Shaping a Minibinder for a Roseobacteraceae Protein

A phenylalanine projects from a helix of the target, a peptidoglycan-binding domain-containing protein from Roseobacteraceae. It belongs to a site that mixes nonpolar side chains with polar and charged ones. The starting design, a 76-residue minibinder, meets this site mainly through its second helix and third strand.

Target sequence: MTTLKNLCGAMAFACLVPPQFGHAGGKDGEFVIRGIGYQQCAYINQDYSQNNIKQMELASWISGYVTHTNKTTDAIVDWLPIGDTSQFAALVSILCKSQPSYQIQDVVAALGRHFEPYHVHNKGVFQVVKSESHQVAIRPETIEVVQGLLAAQGYLPKEDVDGEFGPKTSQAILKFQEKTGRIQKTGVPDILTLFALLDRNK

Starting binder sequence: MKKRYVVIQTKDGDFYIVPEDEYKDFLIEEFGTDDEEDFKLWEVELDEDDNLLYYILPFLRLFHPGKKVGIVPLKK

Structure prediction before any mutation:
């Protein structure tokens, strides 16, 4: 039994995590949600796309939520797959239409957990990948995951899964976007494309 | 151009997404009533070509495992 490494509180101030799980929040597990994450989806469902204040508020709130998640989740460097937090916020606003009574924090949390295949585990540098007038900030680790999903679905040869964005990967993304028929044909791995790639029913 | 749908949640927790101009006929056909008090209903506006619909359905399935989630009918 190693007590010094596991002690929480007054001795050495090392945190000892007891075998009880779920001690986050208050004594009854309660916690306060601050900011727009407290609001129900109905708050943004009417006018998000035309309301720059709500767009900024949500993106900023998500950035804070994700930063804390990155700091406190084992093995995670970045919970979000792309550098464009505003794209993730836009997807949250779309998903919020599914049930107006959801709290926005719960939609953010559910979407971020759903994106588990894209979670970043190694520090890397965002690179901007481009196709015509569109661009996305993305890391090589995440490009490799996207390529793996494209290859599994028959849009890219397996030997081309290498974490490097080039014409073959852009064309594979474009063919996926064209075949799906419901997303903009950008040729880059934007957030809507990333979400669509995880749909195992196709 | 935008298209409107009605999202219908039944008392059992199942979801249906139906074009706004068809949802009352759907309620009569599927459940034998158009009395909206038996359902939770809300409208969604989608961009042309119904692009947003294909993100809502997978999310409802993820968020509500074990519940039926359907479209009637899916426009192409």
């Amino acid at each position: 039994m190693t007590t010094l490494k596991n002690l929480c509180g007054a001795m050495a101030f090392a945190c000892l995590v007891p075998p009880q799980f779920g001690h986050a929040g208050g004594k009854d597990g309660e916690f306060v949600i601050r900011g727009i994450g407290y609001q129900q989806c109905a708050y943004i469902n009417q006018d998000y796309s035309q309301n720059n204040i709500k767009q900024m508020e949500l993106a900023s709130w998500i950035s804070g939520y994700v930063t804390h998640t990155n700091k406190t989740t084992d093995a995670i460097v970045d919970w979000l797959p792309i550098g464009d937090t505003s794209q993730f916020a836009a997807l949250v606003s779309i998903l919020c239409k599914s049930q107006p009574s959801y709290q926005i924090q719960d939609v953010v949390a559910a979407l971020g957990r759903h994106f588990e295949p894209y979670h970043v585990h190694n520090k890397g540098v965002f690179q901007v990948v481009k196709s015509e007038s569109h661009q996305v900030a993305i890391r090589p680790e995440t490009i490799e995951v996207v390529q793996g999903l494209l290859a599994a679905q028959g849009y890219l040869p397996k030997e081309d899964v290498d974490g490097e964005f080039g014409p073959k990967t852009s064309q594979a993304i474009l063919k996926f976007q064209e075949k799906t028929g419901r997303i903009q044909k950008t040729g880059v791995p934007d957030i809507l494309t990333l979400f669509a790639l995880l749909d195992r029913n196709k | 151009m935008k298209k409107r749908y009605v999202v219908i949640q039944t008392k059992d927790g199942d979801f249906y997404i139906v074009p706004e101009d068809e949802y009352k006929d759907f309620l009569i056909e599927e459940f034998g009533t158009d009395d909206e008090e038996d359902f939770k209903l809300w409208e969604v506006e989608l961009d042309e070509d119904d692009n947003l619909l294909y993100y809502i359905l997978p999310f409802l399935r993820l968020f509500h495992p074990g519940k039926k989630v359907g479209i009637v009918p899916l426009k192409k």

All structures here are computed, and each mutation's effect is inferred from those predictions rather than measured. Every mutation is in the binder, and each trial is built on and compared with the running best, initially the starting design.

Problem 1. What does E45→L/D49→A/Y55→F/P58→F do?

Solution. It is predicted to be damaging and is dropped. In the starting helix, Y55 lies against target I183, L192 and F195, and binder P58 also meets F195. The variant cannot be placed reliably on the target, so no single mutation can be blamed.

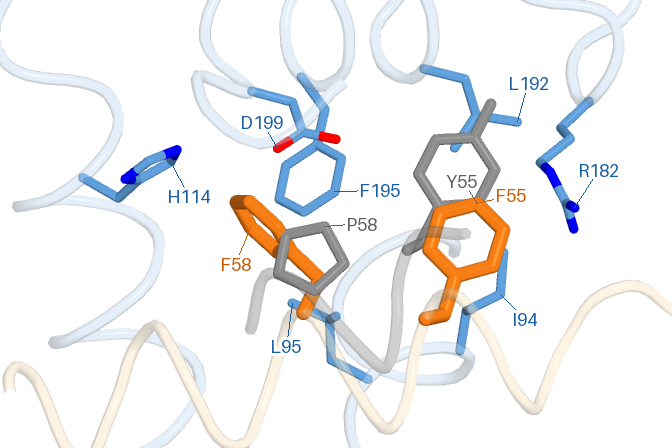
Y55→F/P58→F near target L192, F195 and D199, with old side chains gray, new ones orange and target residues blue. In every panel, a dashed line is a polar contact in that particular model; the description keeps to bonds found in a majority of the models.

Problem 2. How does K2→E/F15→L/F59→N fare?

Solution. The set is predicted to be damaging, and the starting design stays. Binder F59 rests on target L95, V107 and A110. A small polar asparagine probably suits that greasy patch poorly, though the variant's placement is uncertain and the mutation is not isolated.

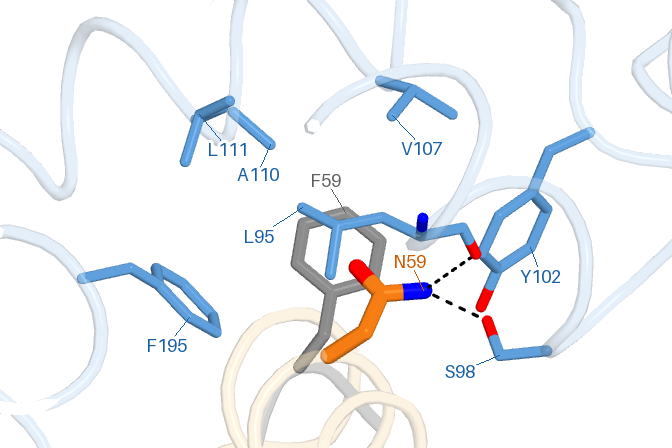
F59→N among target L95, V107, A110 and L111.

Problem 3. What follows from F15→E/L52→R/F59→Q/K75→Y?

Solution. These mutations are predicted to be damaging and are discarded. The binder again gives up the F59 ring, along with L52, which lies against target I94. Either loss could matter, but there is no dependable model of the new contacts.

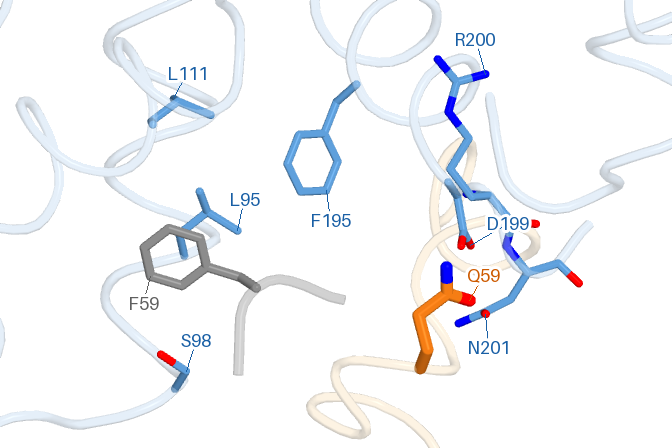
F59→Q, with the variant overlaid on the earlier design's pose, near target L95, L111 and F195.

Problem 4. What is the effect of I8→V/N51→S/L52→E?

Solution. Predicted to be advantageous, this variant becomes the running best. Binder E52 keeps the leucine's contact with target I94 and adds a salt bridge to target K97. Glutamate plausibly suits both neighbors, offering a carbon stem and a charged tip, although it cannot take sole credit. Binder S51 only grazes target R182, where asparagine packed, and position 8 stays off the interface.

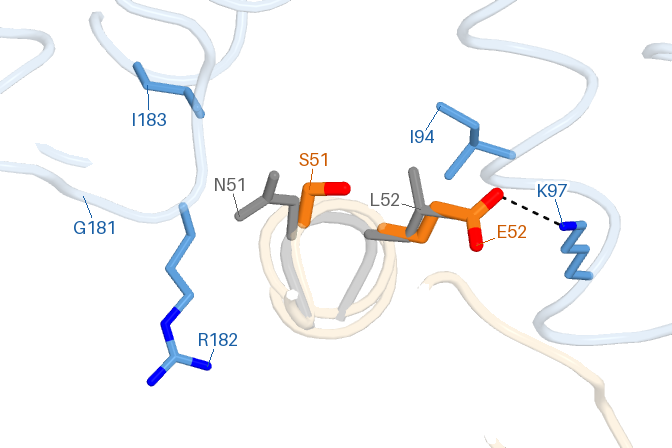
L52→E/N51→S beside target I94, K97 and R182.

Problem 5. What happens with P58→I alone?

Solution. The mutation is predicted to be advantageous and is carried forward. Isoleucine touches target F195 and D199, as proline does in the running best, while binder Y54 gains a hydrogen bond to D199. Isoleucine may cover the target's ring better, and replacing proline may also steady the helix.

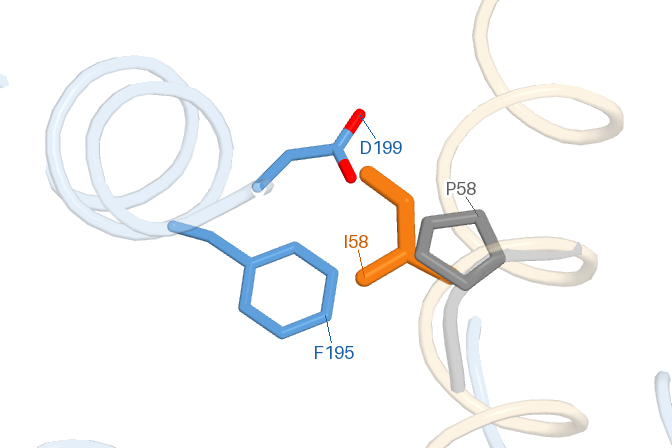
P58→I beside target F195 and D199.

Problem 6. How does the design respond to Q9→R/D49→R/I56→P?

Solution. The combination is predicted to be severely damaging and is dropped. Binder I56 sits against target I94, K97 and S98, whereas the other two positions hardly reach the target. No reliable complex emerges. Proline, unable to donate a backbone hydrogen bond, may distort the helix, but the arginines could contribute.

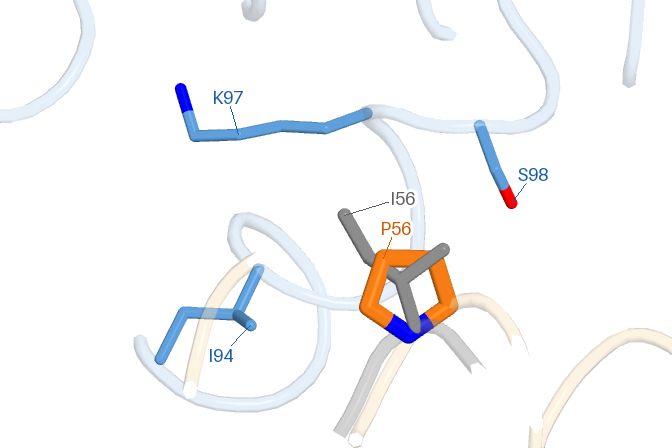
I56→P near target I94, K97 and S98.

Problem 7. What does D12→E do?

Solution. It is predicted to be tolerated, with no clear change, so the running best stays. Both acids occupy a binder loop without lasting target contact, which probably explains why the extra carbon matters little.

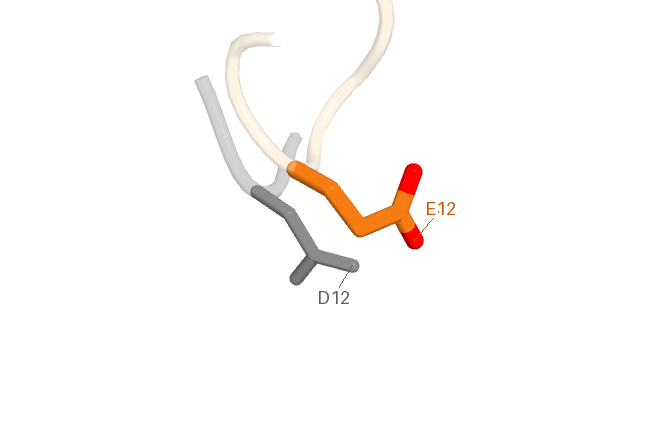
D12→E, with no target residue close enough to draw.

Problem 8. What comes of D12→E/F15→L/Y55→F?

Solution. Together they are predicted to be advantageous, and all are kept. Binder F55 retains the tyrosine's contacts with target I183, L192 and F195 and also reaches I94. Shedding a hydroxyl plausibly suits this nonpolar patch, though the same mutation belongs to the damaging set in trial 1. Binder E12 and L15 make no lasting target contact, but an indirect contribution remains possible.

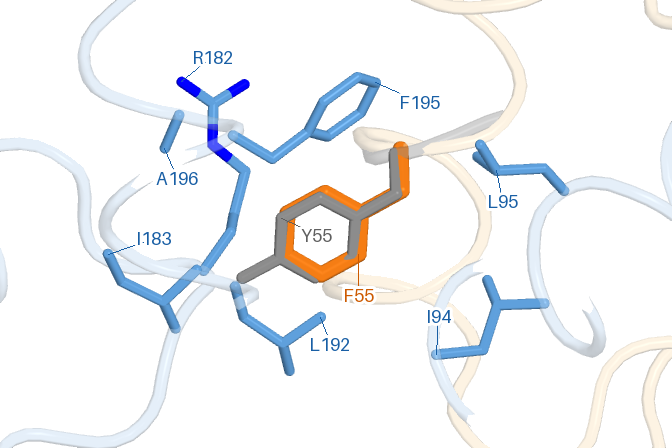
Y55→F among target I94, I183, L192 and F195.

Problem 9. How does L46→E/E52→I/Y54→Q compare?

Solution. It is predicted to be strongly damaging and is set aside. Binder E46 loses the leucine's contact with target K97, and binder I52 still touches that lysine but cannot form the salt bridge. Binder Y54 covers target T180, R182 and A196 and hydrogen-bonds to D199, whereas glutamine merely brushes R182. These losses may add up.

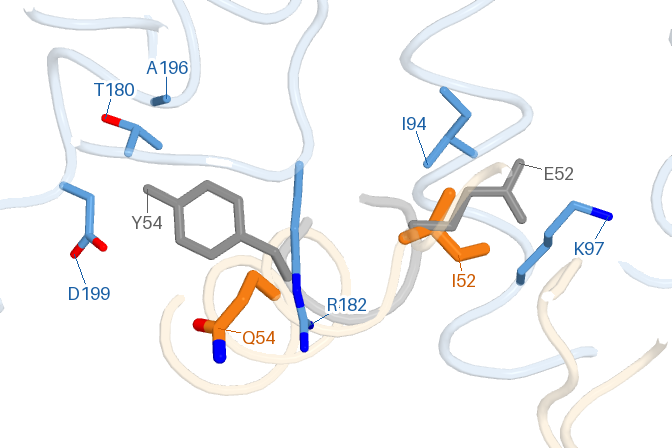
Y54→Q/E52→I near target K97, T180, R182 and A196.

Problem 10. What is the result of L60→Q?

Solution. This single mutation is predicted to be highly damaging, so leucine stays. Binder L60 nestles against target S98 and Y102, and glutamine hydrogen-bonds to both. The new bonds probably fail to repay the cost of taking an amide out of water and losing a nonpolar side chain.

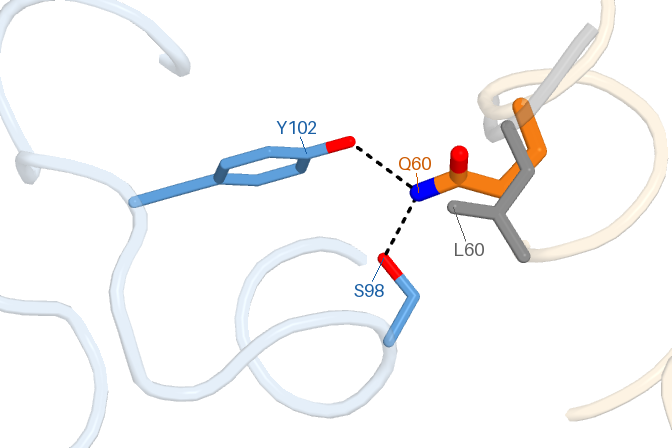
L60→Q beside target S98 and Y102.

Problem 11. Where does D47→S/L60→T/F63→G lead?

Solution. The set is predicted to be damaging and is not kept. Binder S47 loses a salt bridge to target K97, and binder T60 no longer reaches target S98 or Y102. Glycine gives up the F63 ring's contacts with target Y102, D106 and A110, and may also loosen the helix. The trial does not separate these effects.

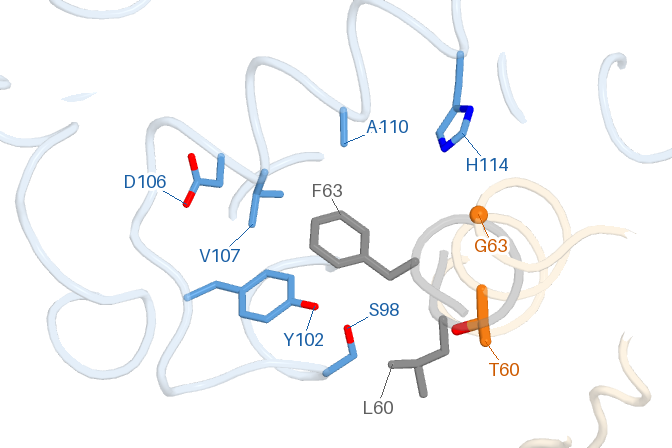
F63→G/L60→T near target S98, Y102, A110 and H114.

Problem 12. What does F63→Q do by itself?

Solution. Glutamine is predicted to be advantageous and joins the running best. It trades the ring's packing against target Y102, D106 and A110 for a hydrogen bond to target H114. Unlike position 60, this spot at the end of the binder's helix appears to suit a polar side chain that can reach a partner.

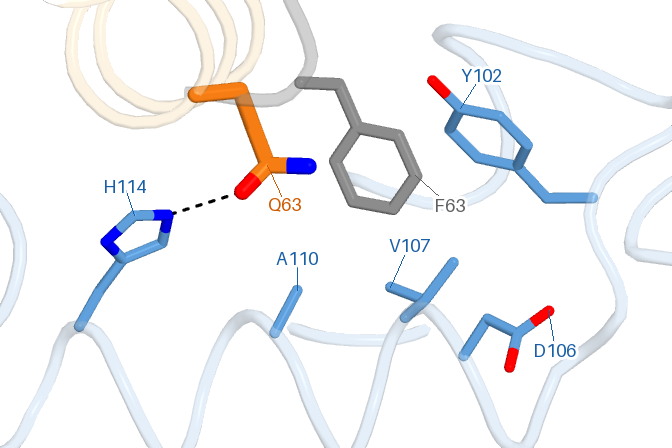
F63→Q near target Y102, D106, A110 and H114.

Problem 13. How does L74→E fare?

Solution. The mutation is predicted to be tolerated, leaving matters about level, and is not adopted. Neither side chain in this loop holds a target contact. A salt bridge appears between binder D47 and target K97, with no evident net benefit.

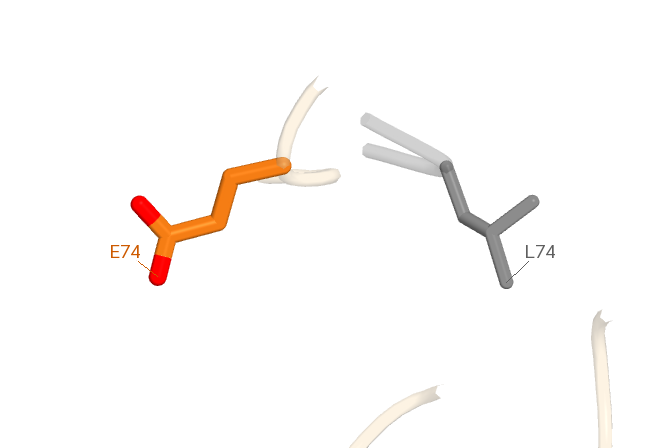
L74→E, with the old binder overlaid on the new pose and no target residue near enough to draw.

Problem 14. What follows from E45→S/F55→L/I58→V?

Solution. All three together are predicted to be tolerated, and the running best is unchanged. Binder L55 keeps target L192 and F195 while exchanging I183 for I94. Binder V58 keeps target F195 and D199 but loses A196, and position 45 still only skims target K97. Somewhat smaller nonpolar side chains seem adequate here.

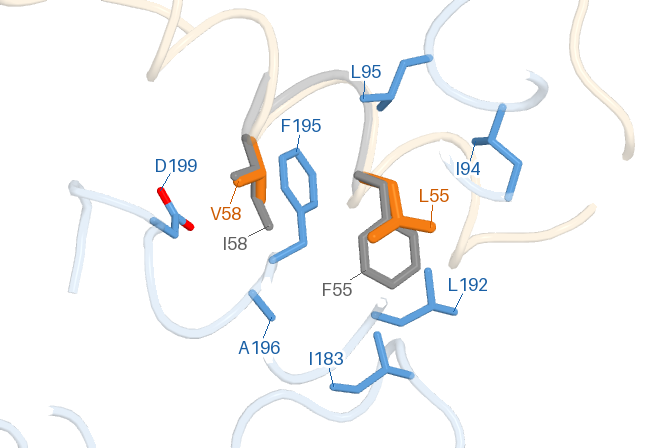
F55→L/I58→V near target I94, L192, F195 and D199.

Problem 15. What happens with K2→R/D50→Y/I58→L/V69→T?

Solution. This variant is predicted to be severely damaging and is discarded. Binder R2 puts positive charge near target K97, and binder Y50 makes less contact with target R182 than aspartate does. Binder L58 keeps target F195 and D199 but loses A196, while binder T69 loses a faint touch on target R200. Repulsion and poorer fit may contribute, but the contacts do not clearly explain so large a drop.

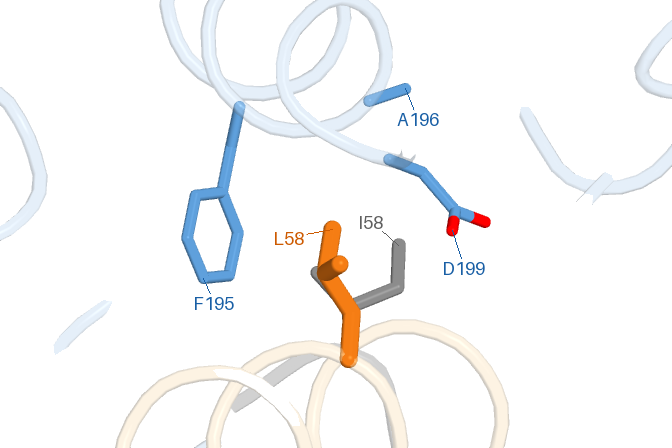
I58→L beside target F195, A196 and D199.

Problem 16. What is the effect of L46→V?

Solution. Valine is predicted to be tolerated, making little difference, and the running best stands. Both residues lean on target K97 from the binder's third strand, so leucine's extra length seems dispensable.

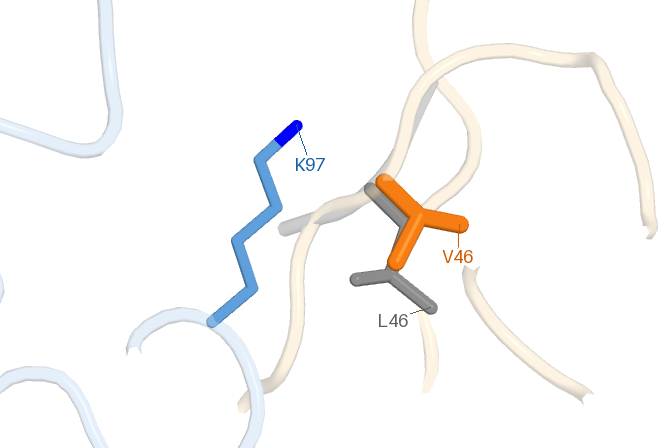
L46→V beside target K97.

Problem 17. How does E43→L/L46→V/L57→Q/L62→E compare?

Solution. The combination is predicted to be advantageous and becomes the running best. Binder L62 lies against target H114 and F195; glutamate gives up F195 but stays against the histidine and hydrogen-bonds to it. The other mutated residues touch the target faintly or not at all, and binder D47 gains a salt bridge to target K97. The histidine bond is a plausible cause, though it is not tested alone.

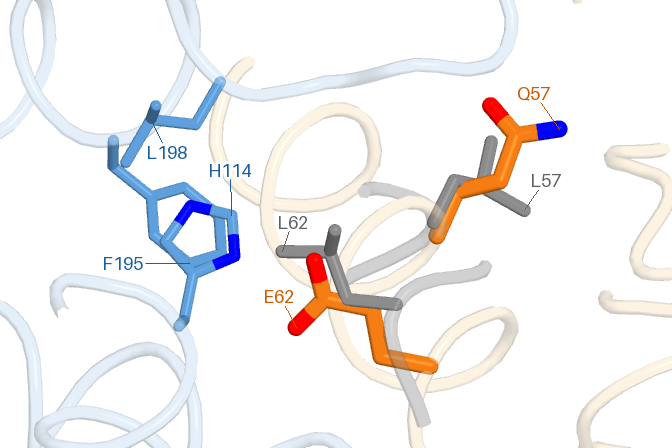
L62→E/L57→Q near target H114, F195 and L198.

Problem 18. What does Y54→V do?

Solution. It is predicted to be damaging, so tyrosine stays. The ring spans target T180, R182 and A196, whereas valine scarcely reaches R182. A new salt bridge from binder D50 to target R182 apparently cannot make up for the lost coverage.

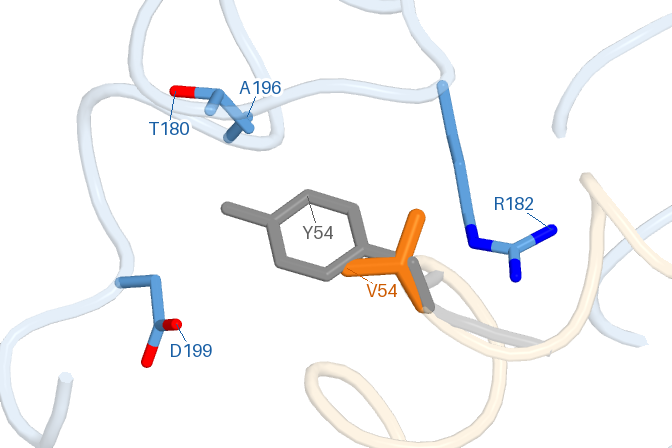
Y54→V near target T180, R182, A196 and D199.

The overall best is the design from trial 17, predicted to be far better than the start, with a confidently modelled interface. It carries I8→V/D12→E/F15→L/E43→L/L46→V/N51→S/L52→E/Y55→F/L57→Q/P58→I/L62→E/F63→Q.

Final binder sequence: MKKRYVVVQTKEGDLYIVPEDEYKDFLIEEFGTDDEEDFKLWLVEVDEDDSELYFIQIFLREQHPGKKVGIVPLKK

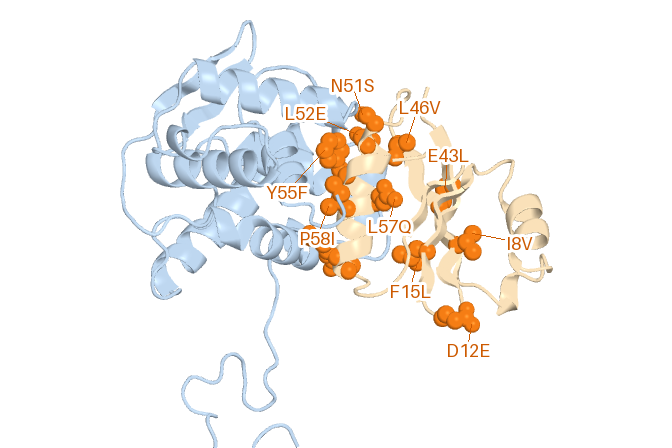
The whole final complex, with the target pale blue, the binder pale orange and side chains that differ from the start as orange spheres.

The predictions favor a binder helix with a nonpolar center: phenylalanine or leucine at 55 against target L192 and F195, isoleucine or valine at 58 against target F195, and leucine at 60 against target S98. Binder Y54 supplies a broad ring across target T180, R182 and A196. Combined mutations also suggest keeping binder I56 against target K97 and S98, and binder F59 against target L95, V107 and A110.

Around that center, they favor polar side chains with specific partners: glutamine at 63 and probably glutamate at 62 near target H114, and acids at 47 and 52 for target K97. Binder W42 and V44 meet the target's K97 to Q99 stretch, and binder R61 pairs with target D199, though none of these three is tested. The predictions argue against shrinking binder Y54 or making L60 polar, even for new hydrogen bonds, and less certainly against a polar residue at 59, proline within the contact helix, or positive charge beside target K97.